Engineer: The target is a bacterial acyltransferase: MNLARTLTELPPSLRWRWYELLSRLIYRRAFKNYGAGSVIVAPLRLRGTERIVIGSRLAAYEGCWIEAEPGAHLTIGDRVYLGHRVHLHAVGNITVGNGVMMTDNVMVSSGSHEMDEAKSAVPGAPIVIGDDVFIGQNAMVLAGVTIGPGATVGAGAVVTRDVPAGATVAGVPARIVATAR

The starting binder is a nanobody: QVQLVESGGGLVQAGGSLRLSCAASGLAARRLNTAWFRRAPGKEREFVAAITFLGDDTYYADSVKGRFTISRDHAKNTVSLQMNSLRPEDTAVYYCAASRWYGPGGYDDEELYDYWGQGTRVTVSA

Predicted starting complex, target first:
């Protein structure tokens, strides 16, 4: 038995327990809603929490950056998974359905950036992510996109258009590579 | 809806081995944490082993650690439980269960599992 390997590979259970406690004591009071059993582990930053609704049993892993600008609302349903360093930035409204899975480094932003001298994000059209959507790591979802229930977004995709329910999209810009069935 | 079907149960002599399989089907069935629970005659159902969807991390009850191995075949979308060095006290109905809870901990908590199979009987004779 390699002791060094064993110790090195231990999961960070104490960190996880700490953020479970912090979620119950602090986050629950900070967010507009923070459902039972949800945990956000070691976030990079949480901003605009009074405009953020979180359902039950969210699991968000280390480095997530979750924010809603004034005038925008971010709604996250039940049993959502956010992998490491997921960034949700509501400049316009963002709705995330139940059972959605976003893997590491996914970016969802409802902001529009102009080439003019606007130094802050300008609100874009709302983003809606339906129930049971899977978003592969490093994917981006841009303003105004609706992703239908059960859709799959391939790793590294940049989603600039609506995705039909049950469809699989991939690439930059994302294109449909499979439909439901 | 996700459906779970167990197979591989049966009668085996103490010291023997069995391999249980759990096949998952249905929408989003490939993205579930999976566990095995068992219920011995006259006892409450207890946790045996779990495997996560992300990372294939494994967890075991103390009573089976070192004897049982849980594994996943992503291509077939099946989860297997290899049971070695079986003892009469391993006699039970074994249930496959699956969950969309991806947070830390709680792998042994039955209430976190949304989908359950019908169970498969394992009998270990002395």
């Amino acid at each position: 038995m390699n002791l060094a390997r064993t110790l090195t590979e231990l999961p960070p259970s104490l960190r996880w327990r700490w953020y479970e406690l912090l979620s119950r004591l602090i986050y629950r009071r900070a967010f507009k809603n923070y459902g039972a059993g949800s945990v956000i582990v070691a976030p990079l930053r949480l901003r605009g929490t009074e405009r953020i609704v979180i359902g039950s049993r969210l699991a968000a892993y280390e480095g997530c950056w979750i924010e809603a600008e004034p005038g925008a609302h971010l709604t996250i349903g039940d049993r959502v998974y956010l992998g490491h360093r997921v960034h949700l930035h509501a400049v316009g409204n963002i709705t995330v359905g139940n059972g959605v899975m976003m893997t590491d480094n996914v970016m969802v932003s409802s902001g529009s950036h102009e080439m003019d001298e606007a130094k802050s994000a300008v609100p874009g059209a709302p983003i809606v992510i339906g129930d049971d959507v899977f978003i592969g790591q490093n994917a981006m979802v841009l303003a105004g996109v609706t992703i239908g229930p059960g859709a799959t977004v391939g790793a590294g995709a940049v989603v600039t258009r609506d995705v039909p329910a049950g469809a699989t999209v991939a690439g930059v810009p994302a294109r449909i590579v499979a439909t439901a069935r | 809806q996700v459906q779970l079907v167990e197979s591989g149960g049966g009668l085996v002599q103490a010291g023997g081995s069995l391999r249980l399989s759990c096949a998952a089907s249905g929408l989003a069935a490939r993205r579930l944490n999976t566990a095995w629970f068992r219920r011995a005659p006259g006892k409450e159902r207890e946790f045996v082993a779990a495997i996560t969807f992300l990372g294939d991390d494994t967890y075991y009850a103390d009573s089976v650690k070192g004897r049982f191995t849980i594994s996943r075949d992503h291509a077939k979308n099946t989860v297997s439980l290899q049971m070695n060095s079986l003892r009469p006290e391993d006699t039970a109905v074994y249930y496959c269960a699956a969950s969309r809870w991806y947070g830390p901990g709680g792998y042994d908590d039955e209430e976190l599992y949304d989908y359950w199979g019908q169970g498969t009987r394992v009998t270990v004779s002395a």

Where do they meet?

Analyst: Mostly on target loops. With each chain numbered sequentially, the binder's CDR1 and CDR2 gather around target M101, while CDR3 reaches target W16, R57, Y61, R79, Y81 and D132. All structures and binding effects here, however plausible, are computed rather than measured.

Engineer: What does R100G in CDR3 do?

Analyst: It is predicted to strengthen binding, and this becomes the working design. The arginine lies against target R79 and pairs with target D132, whereas glycine only grazes R79. Binder D114 also loses its salt bridge to R79, while binder L27 gains contact with target G150. These contacts don't readily explain the gain.

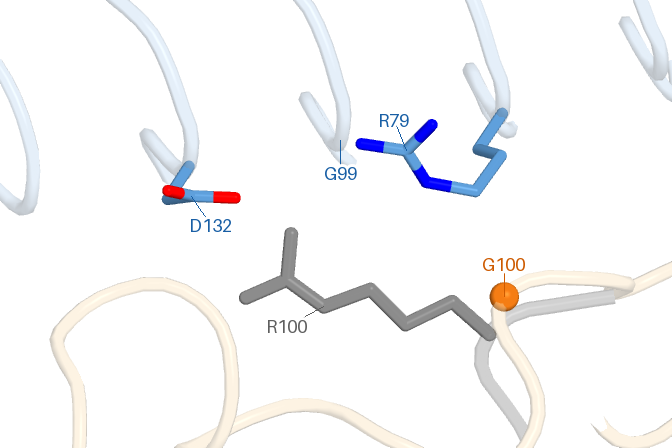
R100G beside target R79 and D132, with the old side chain gray, the new one orange and target residues blue. These views use one predicted model apiece and draw its polar contacts as dashes; some don't hold up in repeat predictions, and the text doesn't count them.

Engineer: How about R30S in CDR1, with W101D and P104L in CDR3?

Analyst: Computed binding goes down. Serine drops a hydrogen bond to the target G150 backbone, aspartate keeps target R57 but loses A59, and leucine trades target Y61 for P11, P12 and S13 while staying on W16. The binder shifts, and its L54 leaves target Y81 and M101. No single swap can be blamed.

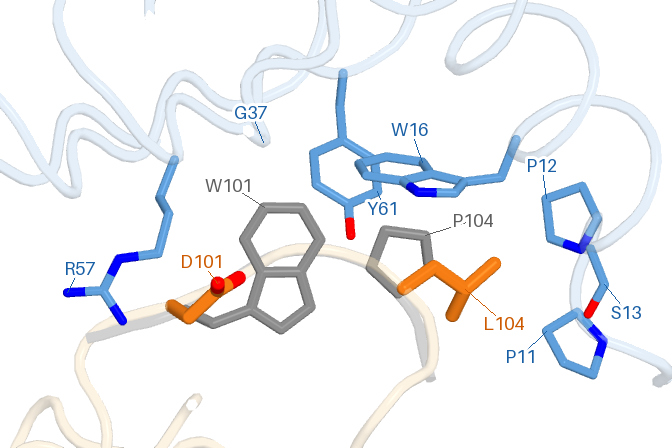
P104L and W101D with target P11, P12, S13, W16, R57 and Y61.

Engineer: And R30S with D56G in CDR2 and G100R?

Analyst: The predicted effect is negative. The salt bridges to target D132 and R79 return, but serine gives up the hydrogen bond to target G150. Binder position 56 has no lasting contact either way. Extra salt bridges evidently don't guarantee a better design.

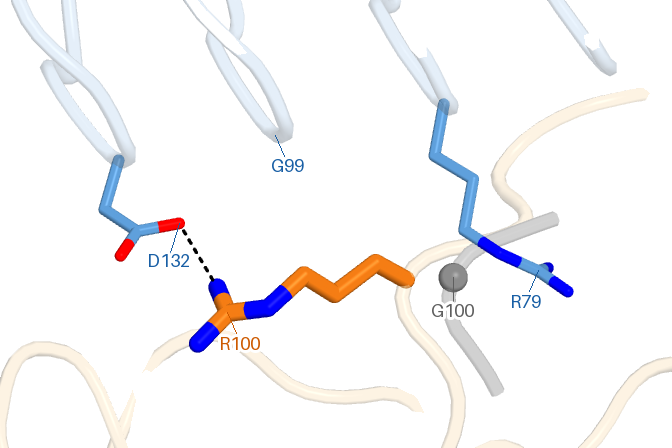
G100R with target R79, G99 and D132.

Engineer: What about D57R in the binder's CDR2?

Analyst: That design is predicted to bind more weakly. The aspartate has no stable partner, and the arginine merely brushes target Y61. Meanwhile binder L54 loses target Y81 and M101, and binder E111 loses its backbone hydrogen bond to target R57, so the harm may be indirect.

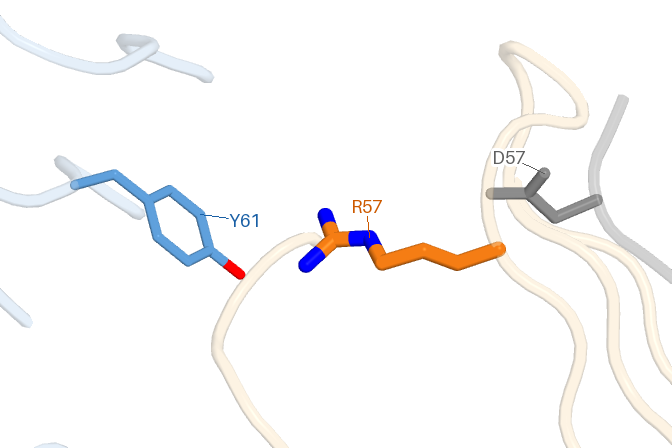
Binder D57R with target Y61.

Engineer: R31N, in CDR1?

Analyst: Computed binding is about the same, so the working design stays. The arginine rests on target M101 and F134 and hydrogen-bonds to T152 and the D132 backbone. Asparagine keeps only M101, which suggests the other contacts add little here.

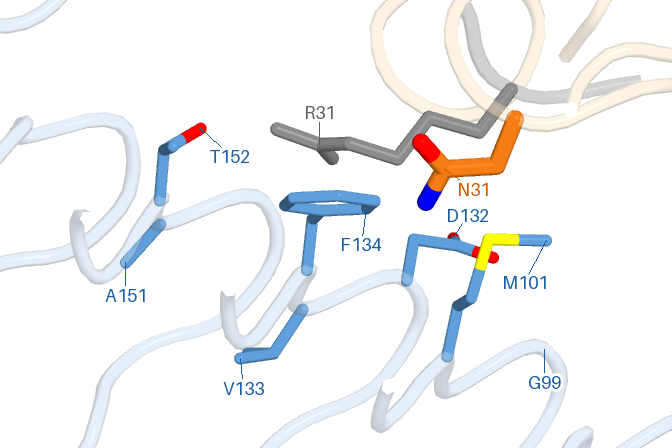
R31N with target M101, D132, F134 and T152.

Engineer: And L27H, in the same loop?

Analyst: The predicted effect is neutral, and the swap isn't kept. Histidine retains leucine's contacts with target P149 and G150, adds D132 and hydrogen-bonds to the G150 backbone. The new bond may only repay the cost of stripping water from polar groups.

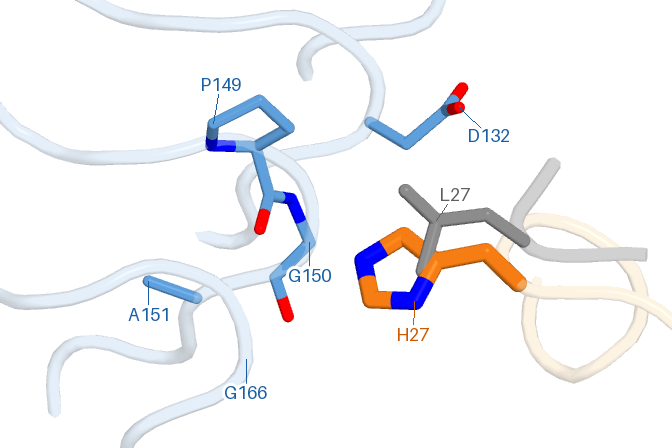
L27H with target D132, P149 and G150.

Engineer: What happens with E111D in CDR3?

Analyst: Computed binding hardly moves, and the working design keeps glutamate. Its backbone hydrogen bond to target R57 fades to a glancing contact with aspartate, so that bond seems dispensable on its own.

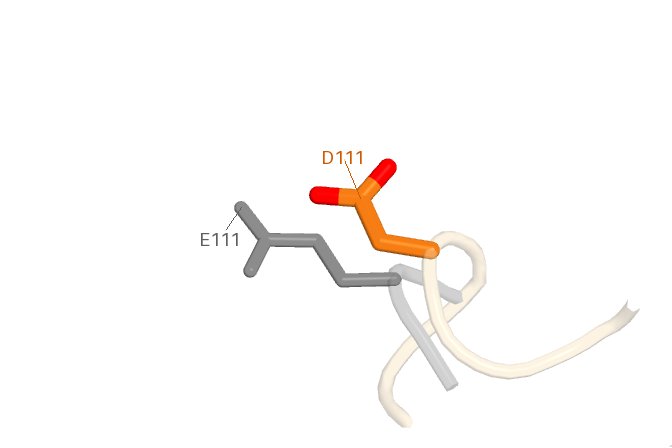
E111D, with no target residue near enough to draw.

Engineer: Suppose L54Y, W101D and D114G come together.

Analyst: That design is far less likely to bind, by the model, which cannot place it reliably. The swaps alter a leucine on target Y81 and M101, a tryptophan on target R57 and A59, and an aspartate paired with R57. Their separate costs can't be told apart here.

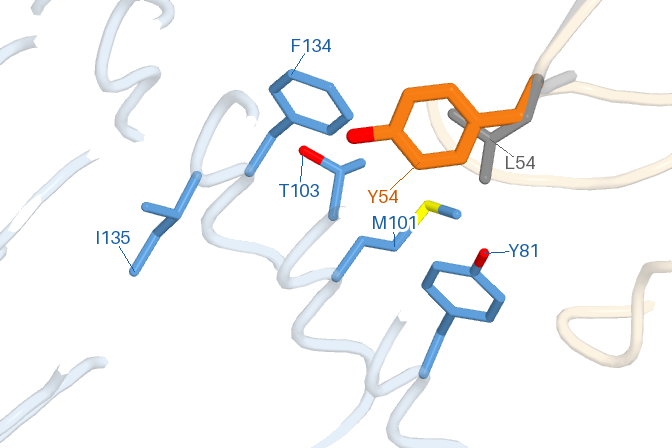
L54Y laid onto the earlier design's pose, with target Y81, M101, T103 and F134.

Engineer: What of L54M, G100K and Y113F?

Analyst: Together they are predicted to weaken binding. Methionine holds target M101 but loses Y81, lysine gains a salt bridge to target D132, and binder position 113 stays out of regular contact. Binder L27, R31 and L112 also lose links to target G150, T152 and R57 respectively. Those losses may outweigh the new charge pair.

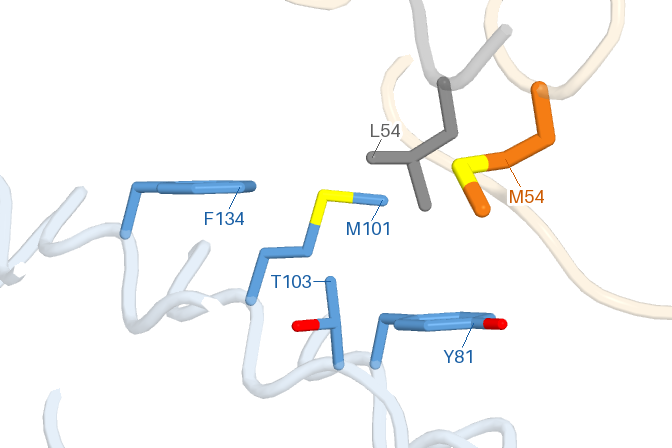
L54M with target Y81, M101, T103 and F134.

Engineer: D114Q alone, in CDR3?

Analyst: Computed binding goes down sharply, with no dependable bound arrangement. The aspartate forms a salt bridge with target R57, and glutamine is longer and uncharged. A negative charge beside that arginine probably helps anchor the loop.

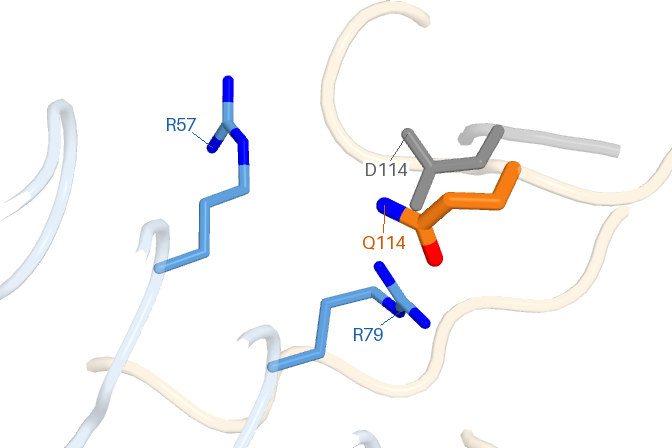
D114Q with target R57 and R79.

Engineer: And G100I?

Analyst: It is predicted to weaken binding. Where glycine skims target R79, isoleucine leans on target G99. The binder moves, and its Y102 loses both target M101 and a backbone hydrogen bond to target Y61. A branched, nonpolar side chain may fit poorly in this charged spot.

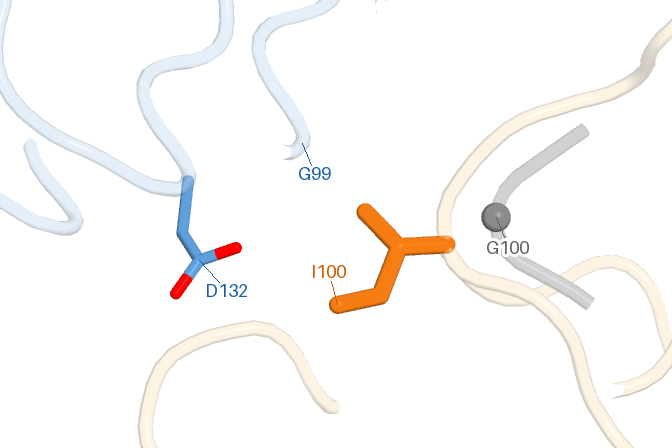
G100I with target G99 and D132, the old binder laid onto the new pose.

Engineer: How do G100Q, Y102L and D114Y fare?

Analyst: The predicted effect is strongly negative, and no trustworthy complex emerges. In the working design, Y102 sits against target Y81 and M101 and bonds through its backbone to Y61. Losing the charge of binder D114 could be enough, given D114Q, so the other swaps' roles remain unclear.

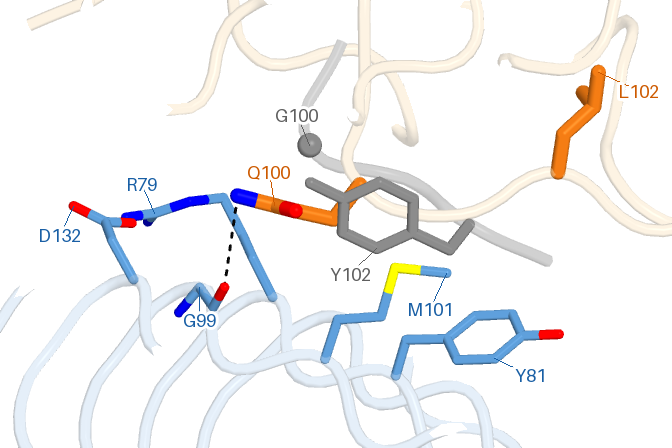
Y102L and G100Q with target R79, Y81, M101 and D132.

Engineer: What about A28G and A29S in CDR1, with G100R?

Analyst: This is predicted to bind much more tightly, and it becomes the working design. Glycine gives up a faint contact with target D132, serine settles against D132, and arginine again forms a salt bridge with it. Target R79 now meets binder R100, Y102 and D114, although binder L27 loses target G150 and binder R31 loses target T152.

The starting design also has R100, so arginine alone can't explain the gain. The CDR1 pair may let that loop fit better around target D132, but neither swap is seen separately.

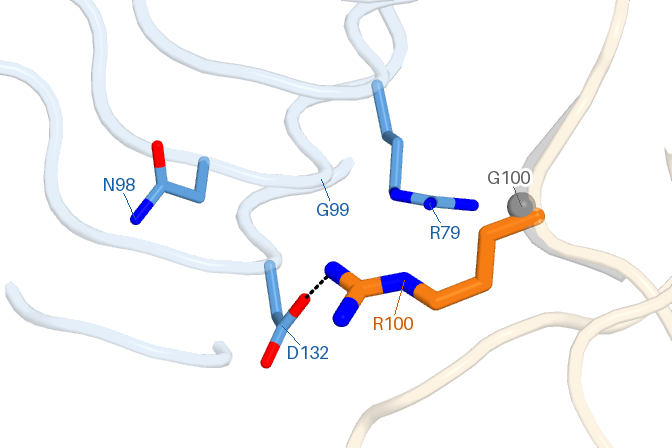
G100R with target R79, N98, G99 and D132.

Engineer: From there, L54T, E111K and L112W?

Analyst: Computed binding drops steeply, leaving no reliable placement. Binder L54 now spans target Y81, M101, T103 and F134, while binder E111 and L112 make backbone hydrogen bonds to target R57. Threonine offers less nonpolar surface, lysine could repel R57 and tryptophan could crowd it; any might contribute.

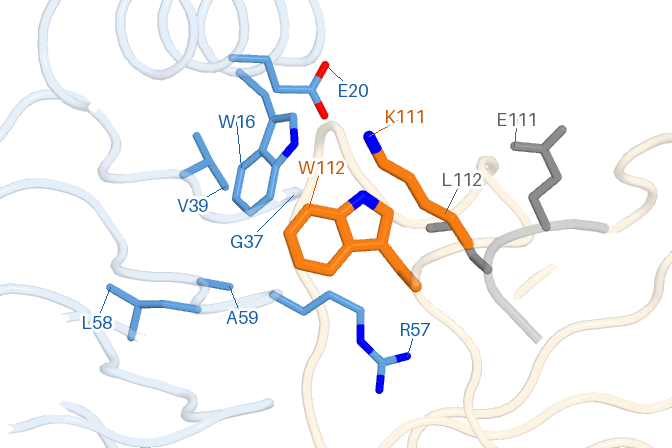
L112W and E111K with target W16, E20, R57 and A59.

Engineer: And R100K, Y102V and D114Y?

Analyst: They are predicted to weaken binding greatly, and the bound position becomes uncertain. All three original residues touch target R79. Lysine keeps a positive charge, but valine lacks the aromatic ring and tyrosine can't make salt bridges to target R57 and R79. That agrees with D114Q without isolating a cause.

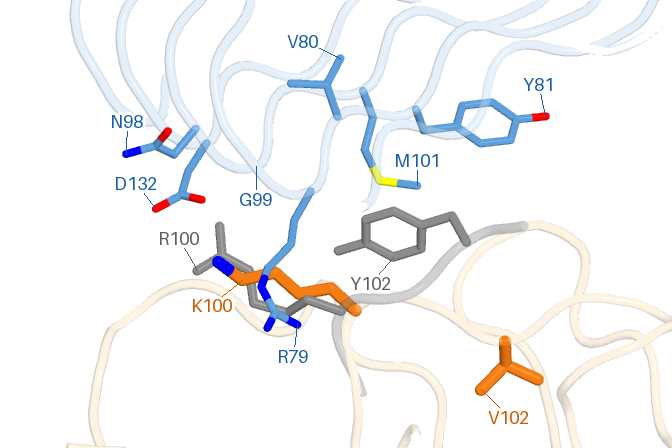
R100K and Y102V laid onto the earlier design's pose, with target R79, Y81, M101 and D132.

Engineer: What does G103M in CDR3 do?

Analyst: It makes the design far less likely to bind, by the model, with no convincing fit. The glycine only just reaches target A59 and Y61. There may be no room for a side chain, or the loop may need a bend that glycine allows.

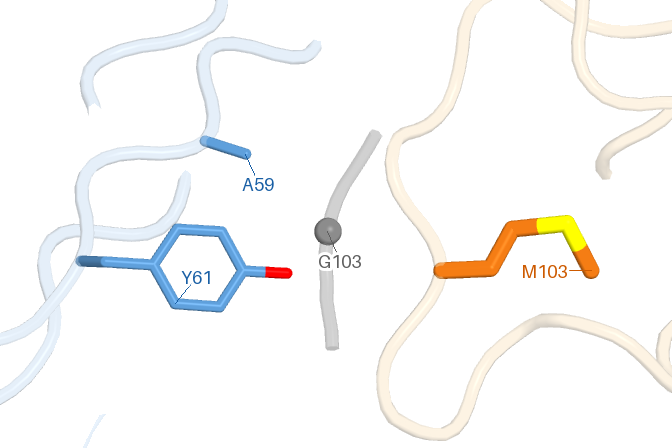
G103M laid onto the earlier design's pose, with target A59 and Y61.

Engineer: L54G on its own?

Analyst: The predicted effect is large and negative, and the model finds no settled complex. Glycine removes the side chain covering target Y81, M101, T103 and F134, suggesting that this largely hydrophobic patch needs filling.

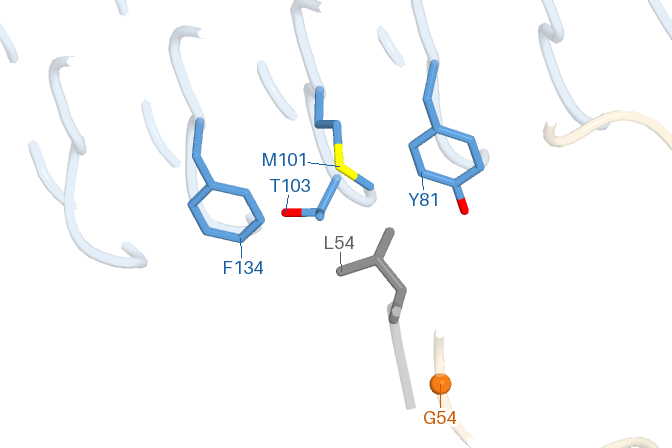
L54G with target Y81, M101, T103 and F134.

Engineer: And L54Y on its own?

Analyst: That design is predicted to bind far more weakly, without a credible placement. Tyrosine brings a bigger, rigid ring and a hydroxyl to the patch leucine covers. With L54G, this implies that size and shape both matter.

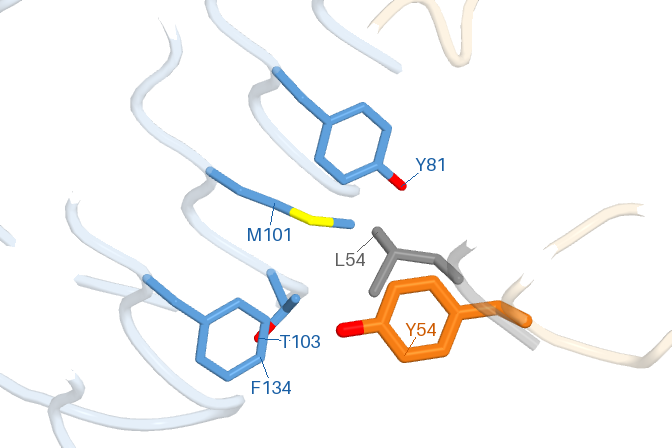
L54Y with target Y81, M101, T103 and F134.

Engineer: Which design is best overall?

Analyst: The one from A28G, A29S and G100R: QVQLVESGGGLVQAGGSLRLSCAASGLGSRRLNTAWFRRAPGKEREFVAAITFLGDDTYYADSVKGRFTISRDHAKNTVSLQMNSLRPEDTAVYYCAASRWYGPGGYDDEELYDYWGQGTRVTVSA

Since position 100 returns to arginine, only A28G and A29S distinguish it from the start. It is predicted to bind much more tightly than the starting design, with moderate confidence in the interface.

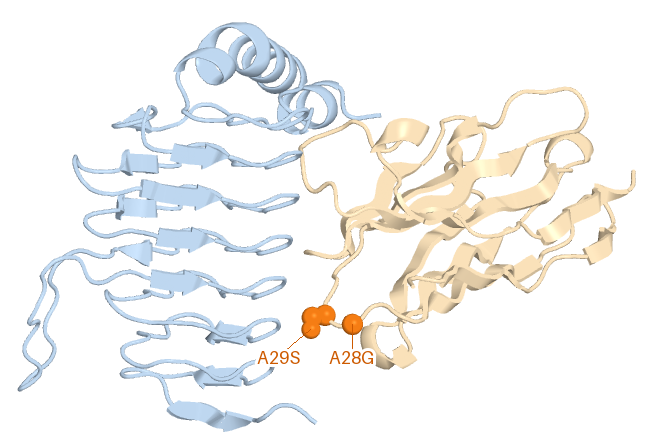
The whole final complex, target pale blue and binder pale orange, with side chains that differ from the start as orange spheres.

Engineer: So what does this target want from a binder?

Analyst: The predictions most clearly favor leucine at binder position 54 for the target's Y81, M101 and F134 patch, aspartate at 114 for target R57 and R79, and glycine at 103. They also favor binder G28 and S29 together, alongside R100 paired with target D132. Binder W101, Y102 and P104 supply ring contacts that seem worth keeping, though that evidence comes only from combined swaps.

Binder positions 27, 31 and 111 each tolerate a swap without predicted gain. The predictions argue against stripping or enlarging the side chain at 54, neutralizing 114, adding bulk at 103, placing isoleucine at 100 and reversing the charge of binder D57.